# Editing a nanobody against RsfS

The target was the ribosomal silencing factor RsfS from Synergistales.

Target sequence: MSKEAQAIVKSLSDKHAEKITVMNLGETTTLADTFILATANSDVHMNTLLETTLDTLEALELPARVEGATSARWRLVDAGNLVIHIFSRQGRDYYGIERIWGDAETFVFDEEMTV

Starting nanobody, numbered sequentially along the chain: QVQLQESGGGLVQAGGSLRLSCAASGTFSFYDLVGWYRQAPGKQREWVAGITSRGSAGYADFVKGRFTISRDNAKNTVFLQMNSLKPEDTAVYYCNRVNSRTLDAGGPWGKGTQVTVSS

The two are predicted to dock like this:
Amino acid sequence: MSKEAQAIVKSLSDKHAEKITVMNLGETTTLADTFILATANSDVHMNTLLETTLDTLEALELPARVEGATSARWRLVDAGNLVIHIFSRQGRDYYGIERIWGDAETFVFDEEMTV
Amino acid sequence: QVQLQESGGGLVQAGGSLRLSCAASGTFSFYDLVGWYRQAPGKQREWVAGITSRGSAGYADFVKGRFTISRDNAKNTVFLQMNSLKPEDTAVYYCNRVNSRTLDAGGPWGKGTQVTVSS
């Protein structure tokens, strides 16, 4: 897992995101696209997770594009090889993204995980 | 923009089977998630199953192994095989696309295809 992905996971964990999940979508020796999934428990929490993600990407000097910035269900930050998905609990189930990509190499992270 | 059209619905007795088709007007991208959704009268639309460009599939809990989603890449078509149908499966079934990198949706929802399961 790249330094950039580790930094994002840590920043989301520091803001108490639920069920932080890293999914590697690639199958080749080239760099693979990485999805980071996180779940918020409220609209305010979604805003917090979006802000901390953008602040972390800015600190890493990674250009980023936001989709769905005010969505109550699914917000997305596209940072090139790294795409961060912020869901409400309902949004995570409604789109099925985690279940559909079930063949991807997947890691679940919590606050006690040592880097 | 990829356009989707549903077909294959009908009337079937409980325990029966139906195969739904979702024909696309073009090629799906790697990030496109194609899903089947359903809406019964008076209820909210709910996700049933979805499939990736690589054929990886996921299902809602209520499916409990009764439905199988699949795809034919040569025909740009996604299928939902529904077995062991129950009256509570009665709904209009829709397919739709969302791009998991841009959040671009596949346009407006189609007319759907009616599935009616009699007891």

Every structure and every effect on binding described here came from computation, not from experiment.

## G50L

The first candidate placed leucine at binder G50, a CDR2 glycine that only grazed target I100. G50L was predicted to weaken binding greatly. The candidate could not be placed reliably on the target. Glycine has no side chain, and its position so near I100 probably left too little room for one. The starting design remained the incumbent.

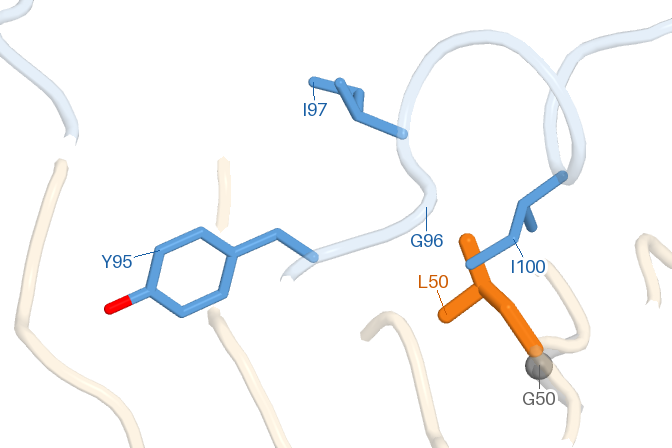
G50L is overlaid on the earlier design's pose near target Y95, G96, I97 and I100, with the old side chain gray, the new one orange and target residues blue. The close-ups each come from a single predicted structure, whose polar contacts are dashed; the text follows the consensus of the predictions, so the two can differ.

## G50N

The same glycine, at the edge of target I100, was changed to asparagine. With G50N in place, predicted binding was weaker than for the incumbent. The pose was again uncertain. Since both a polar and a hydrophobic replacement had lost ground, the likelier obstacle was size or backbone geometry rather than polarity.

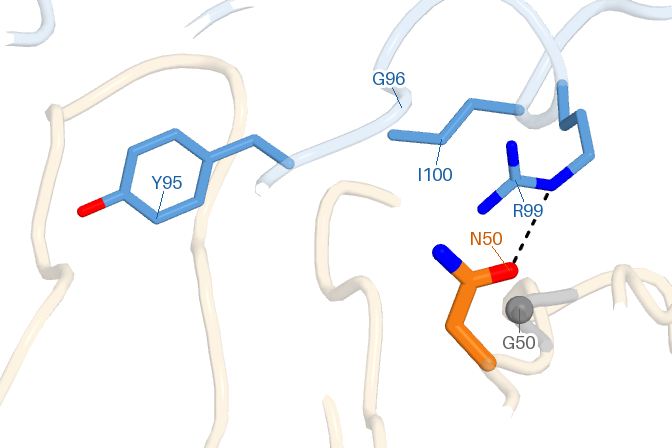
G50N is shown with target Y95, G96, R99 and I100.

## Y31N/G58P

Binder Y31 in CDR1 rested against target F35, while binder G58 in CDR2 brushed target R99 and I100. Under Y31N/G58P, the modelled interface became much weaker. No dependable pose emerged. Asparagine would give up an aromatic contact, and proline would constrain a formerly flexible stretch of backbone, but their effects could not be separated.

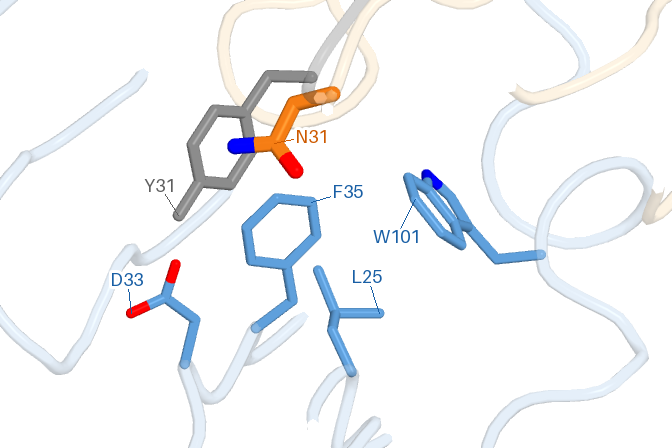
Y31N is overlaid on the earlier design's pose near target L25, D33, F35 and W101.

## L33S/G58S

Binder L33 in CDR1 nestled against the hydrophobic target residues I97, I100 and W101, and binder G58 lay just within reach of target R99 and I100. Changing both to serine was predicted to weaken binding. The candidate's position on the target was unresolved. A small polar residue would cover that oily patch poorly, although the edit at G58 may also have been responsible.

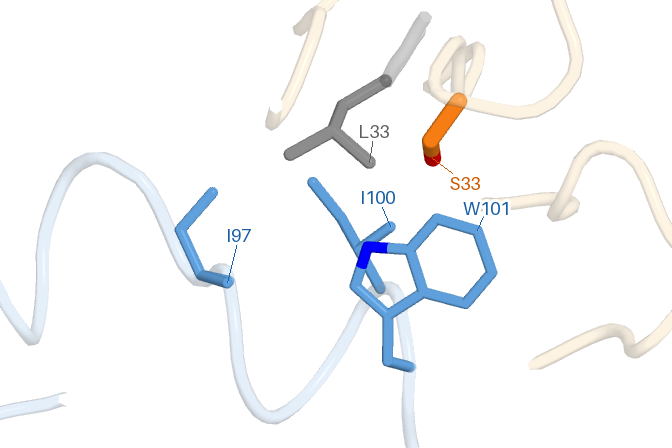
L33S is shown with target I97, I100 and W101.

## T52S

Binder T52 in CDR2 leaned on target I100 and W101. With serine in its place, predicted binding was stronger than for the incumbent. S52 kept the contact with W101 but no longer met I100. The contacts alone did not explain the gain; removing threonine's methyl group may have eased a tight fit while preserving the hydroxyl. T52S was carried forward in the new incumbent.

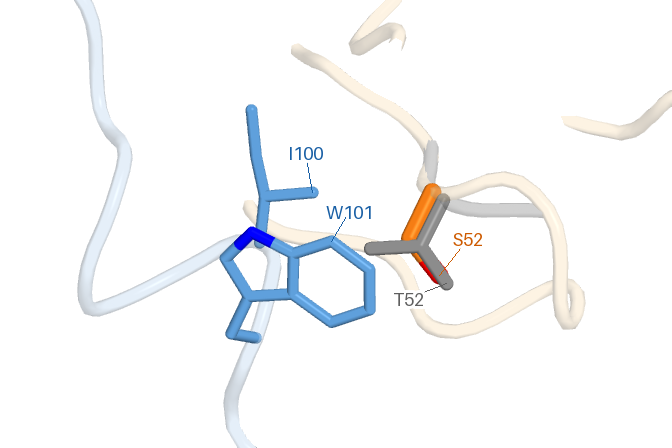
T52S is shown with target I100 and W101.

## R101S

Binder R101 in CDR3 formed salt bridges with target D33 and D78, lay against D78 and V83, and hydrogen bonded to the backbone of target G80. Under R101S, the modelled interface became far weaker. The candidate had no trustworthy pose. Serine offers neither the reach nor the positive charge that had probably made arginine suit this acidic site.

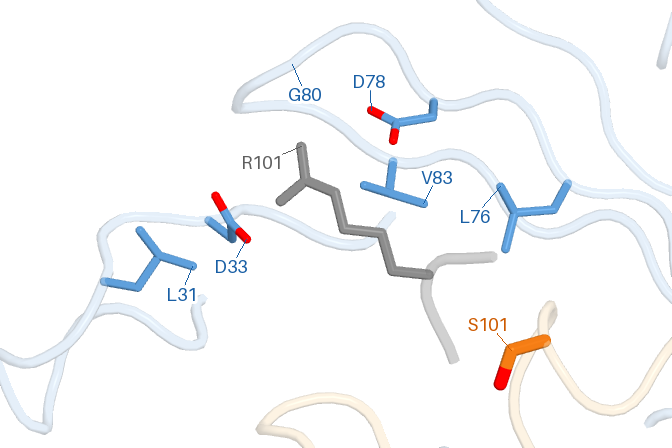
R101S is overlaid on the earlier design's pose near target L31, D33, L76, D78, G80 and V83.

## R54E/G58S

Binder R54 in CDR2 made a salt bridge with target D103, hydrogen bonded to target T28 and the L25 backbone, and lay along T28, W101 and D103. Binder G58 skimmed target R99 and I100. R54E/G58S was predicted to weaken binding sharply, and the pose could not be established. Glutamate would face D103 with a like charge, a plausible penalty, but the accompanying G58S prevented a firm attribution.

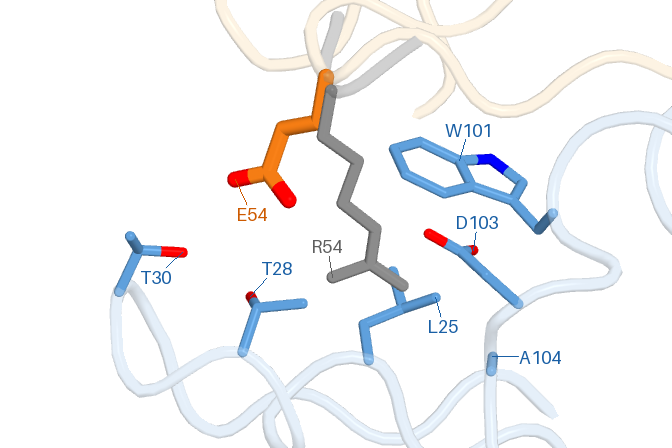
R54E is overlaid on the earlier design's pose near target L25, T28, T30, W101, D103 and A104.

## G58W

Binder G58, with its faint contact to target R99 and I100, was next edited alone. With tryptophan in place, predicted binding was much weaker than for the incumbent. No reliable arrangement of the complex was found. The largest side chain probably could not fit where this part of CDR2 passed the target helix.

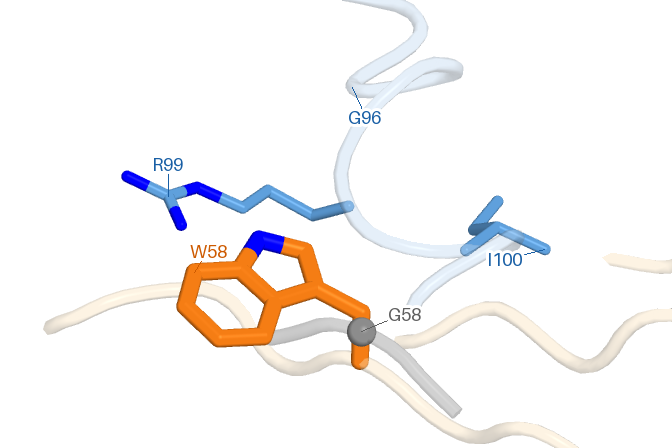
G58W is shown with target G96, R99 and I100.

## G58T

This candidate put threonine at binder G58, which had scarcely reached target R99 and I100. Under G58T, the modelled interface became far weaker, and the pose was again in doubt. Even a modest side chain was thus costly, suggesting that the position needed glycine's small size or backbone freedom. That also made G58 a possible cause of the losses in the earlier paired edits.

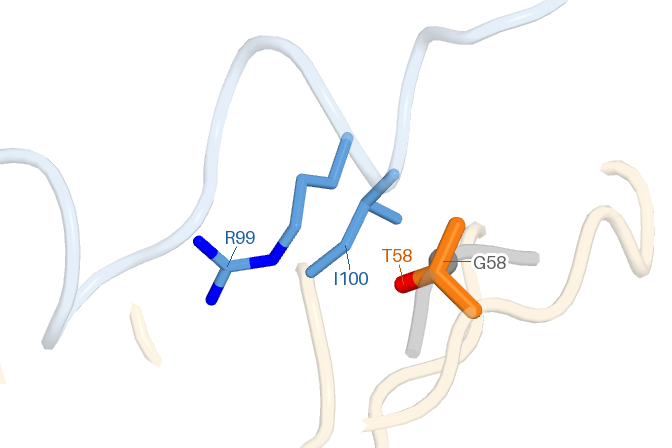
G58T is shown with target R99 and I100.

## L103M

Binder L103 in CDR3 lay across target E67, W74, R75 and L76. L103M was predicted to improve binding. Methionine retained those contacts and also reached target G68. Nearby, binder S100 gained a hydrogen bond to target W101 and, through its backbone, another to target H85. The longer, unbranched side chain may have followed the target's strand surface more closely and let the loop settle. L103M joined T52S in the incumbent.

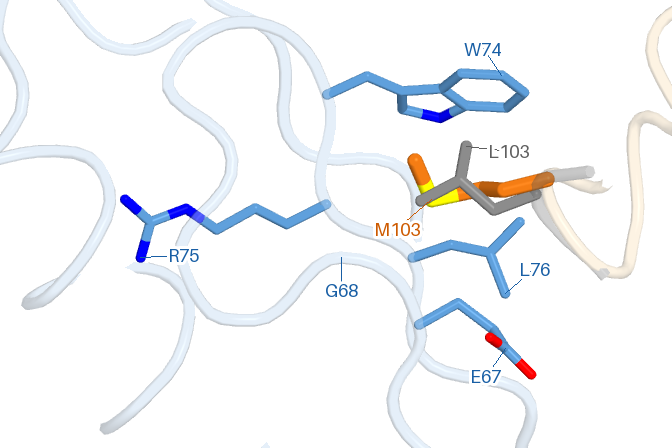
L103M is shown with target E67, G68, W74, R75 and L76.

## R101L

In this incumbent, binder R101 paired with target D78, touched V83 and hydrogen bonded to the G80 backbone. With R101L in place, predicted binding was far weaker than for the incumbent. The candidate could not be positioned with confidence. Leucine has hydrophobic bulk but no charge or side-chain hydrogen-bond donor, so bulk alone appeared unable to replace arginine.

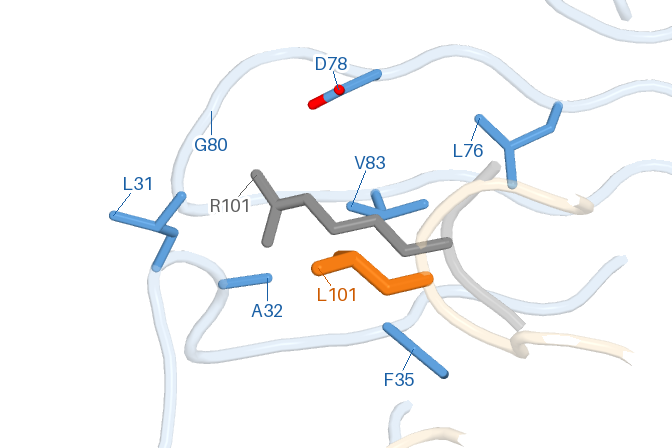
R101L is overlaid on the earlier design's pose near target L31, A32, F35, L76, D78, G80 and V83.

## S100M

Binder S100 in CDR3 sat against target F35 and hydrogen bonded to target W101, with a backbone bond to target H85. Under S100M, the modelled interface became much weaker.

Methionine kept the backbone bond and touched target F35, W74, H85, I97 and W101, but the hydrogen bond to W101 was gone. Binder F30 and R54 both lost contact with that tryptophan and found target G26, with R54 abandoning the target's L25 backbone. Binder W47 picked up target Y95. The larger side chain probably made its new contacts by displacing a better overall fit.

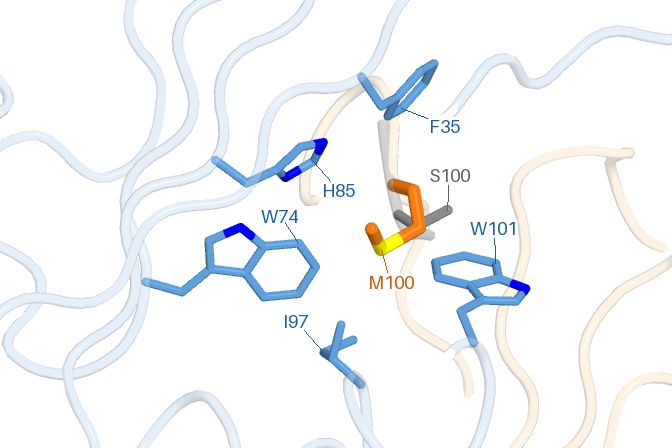
S100M is shown with target F35, W74, H85, I97 and W101.

## I51V/A105E

Binder I51 in CDR2 made only glancing contact with target I100, and binder A105 in CDR3 had no consistent partner. I51V/A105E was predicted to improve binding. V51 remained marginal, whereas E105 formed a hydrogen bond with target Y95; binder S100 lost its backbone bond to target H85. A carboxylate is a good acceptor for a tyrosine hydroxyl, which offered a plausible reason for the gain, but neither edit was tested alone. Both were carried into the new incumbent.

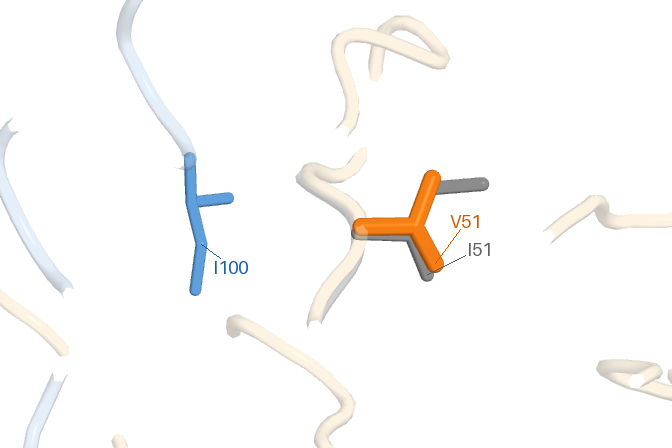
I51V is shown with target I100.

## S56D

Binder S56 in CDR2 hydrogen bonded to the backbone of target I100 and D103, and also met and bonded to the D103 side chain. With S56D in place, predicted binding was weaker than for the incumbent.

Aspartate touched target I100 and W101 and hydrogen bonded to the latter, but it brought a negative charge close to D103. Binder R54 lost its salt bridge with D103 and binder S100 its bond to W101, while binder V98 gained contact with target Y95. Repulsion and the loss of serine's hydrogen-bond donor probably outweighed the additions.

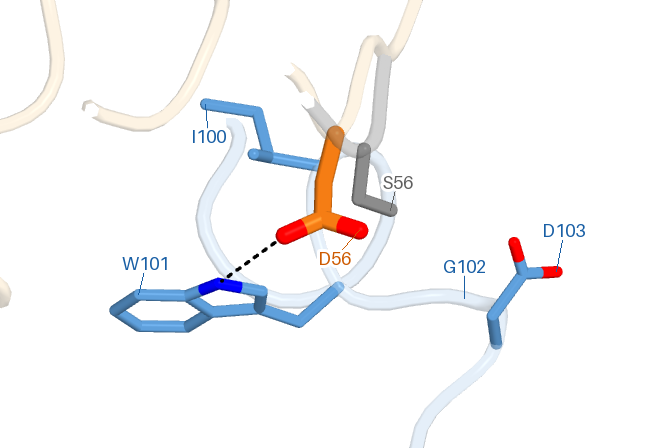
S56D is shown with target I100, W101, G102 and D103.

## R101Q

Binder R101 bridged target D33 and D78, rested on V83 and bonded to the G80 backbone. Under R101Q, the modelled interface became weaker. Glutamine only brushed target L76, D78, G80 and V83, with no salt bridge or hydrogen bond. The loss was milder than those seen with serine and leucine, perhaps because glutamine is both fairly long and polar. All three results pointed to a need for reach combined with positive charge.

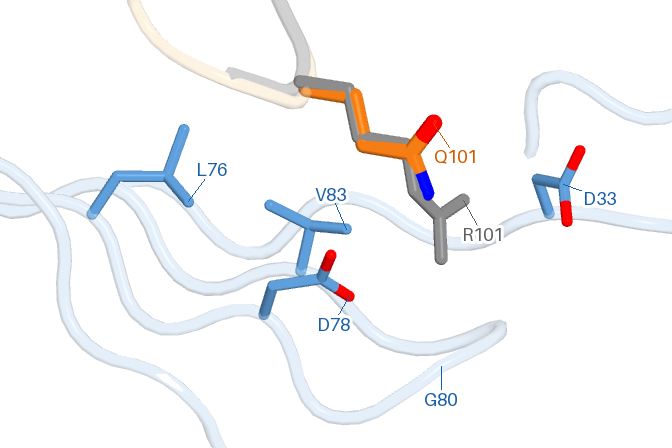
R101Q is shown with target D33, L76, D78, G80 and V83.

## F30L/S100I

Binder F30 in CDR1 lay against target W101, while binder S100 touched target F35 and hydrogen bonded to W101. F30L/S100I was predicted to weaken binding greatly.

Binder L30 met target L31 instead of W101, and the new isoleucine touched F35 and W101 without the hydrogen bond. Binder R101 gained a backbone bond to target R65, but binder R54 lost its bond to target L25 and its packing with W101 and D103. The resemblance to S100M suggested that a bulky replacement for serine disturbed this region, though removing the aromatic ring of F30 could also have contributed.

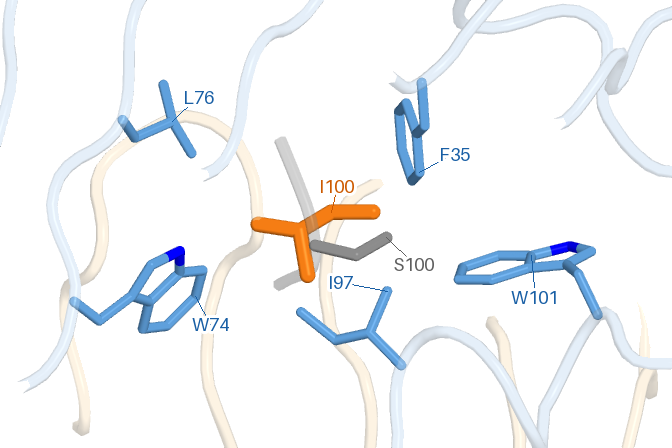
S100I is shown with target F35, W74, L76, I97 and W101.

## R54G

Binder R54 lay along target W101 and D103, formed a salt bridge with D103 and bonded to the target's L25 backbone. With R54G in place, predicted binding was weaker than for the incumbent.

Glycine made no lasting contact, and neighbouring binder S56 lost its bonds to the backbone of target I100 and D103. New contacts of binder F30 with target L25 and binder S100 with target W101 did not compensate. Arginine probably both held the target directly and helped to position CDR2.

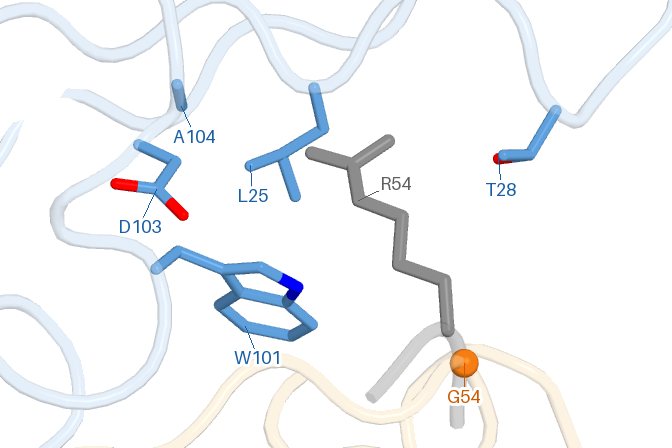
R54G is shown with target L25, T28, W101, D103 and A104.

## The final design

The best design carried I51V/T52S/L103M/A105E. Its modelled interface was confident, and its predicted binding was far stronger than that of the starting nanobody.

Final sequence: QVQLQESGGGLVQAGGSLRLSCAASGTFSFYDLVGWYRQAPGKQREWVAGVSSRGSAGYADFVKGRFTISRDNAKNTVFLQMNSLKPEDTAVYYCNRVNSRTMDEGGPWGKGTQVTVSS

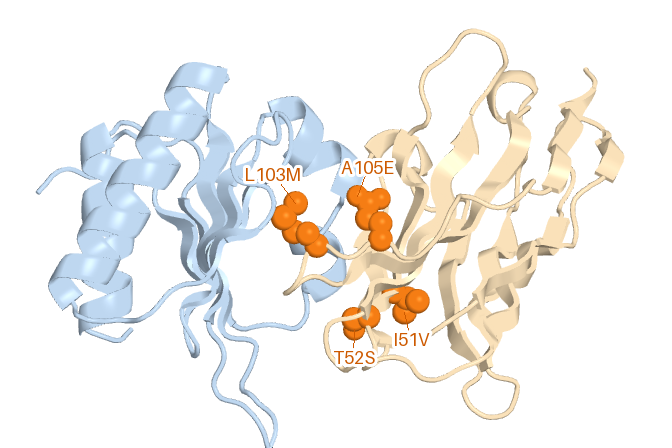
The whole final complex is shown with the target pale blue, the binder pale orange and the side chains that differ from the start as orange spheres.

## What RsfS wants from a binder

The predictions favored hydrophobic cover for the target helix bearing Y94, I97, I100 and W101. Binder F30 and L33 supplied it, together with framework Y37 and W47, while binder Y59 and D61 held target R99 by a backbone hydrogen bond and a salt bridge. On the target's strands, binder Y31 covered F35 and binder V98 covered W74. None of these binder positions was edited alone, so their roles rested mainly on modelled contacts. In the neighbouring patch around target W74 and L76, flexible methionine was preferred to leucine at binder position 103.

At the acidic sites, the predictions favored long, positively charged side chains: binder R101 for target D33 and D78, and binder R54 for target D103. Small hydroxyl-bearing serines suited binder positions 52, 56 and 100 around target I100 and W101. Glutamate at binder position 105 supplied a partner for target Y95, although its support came only in combination with V51.

The predictions disfavored replacing either arginine, placing an acid beside target D103, and putting hydrophobic bulk at binder position 100, even when it added contacts. They also favored keeping glycine at binder positions 50 and 58, where a residue that hardly touched the target tolerated none of the replacements tried.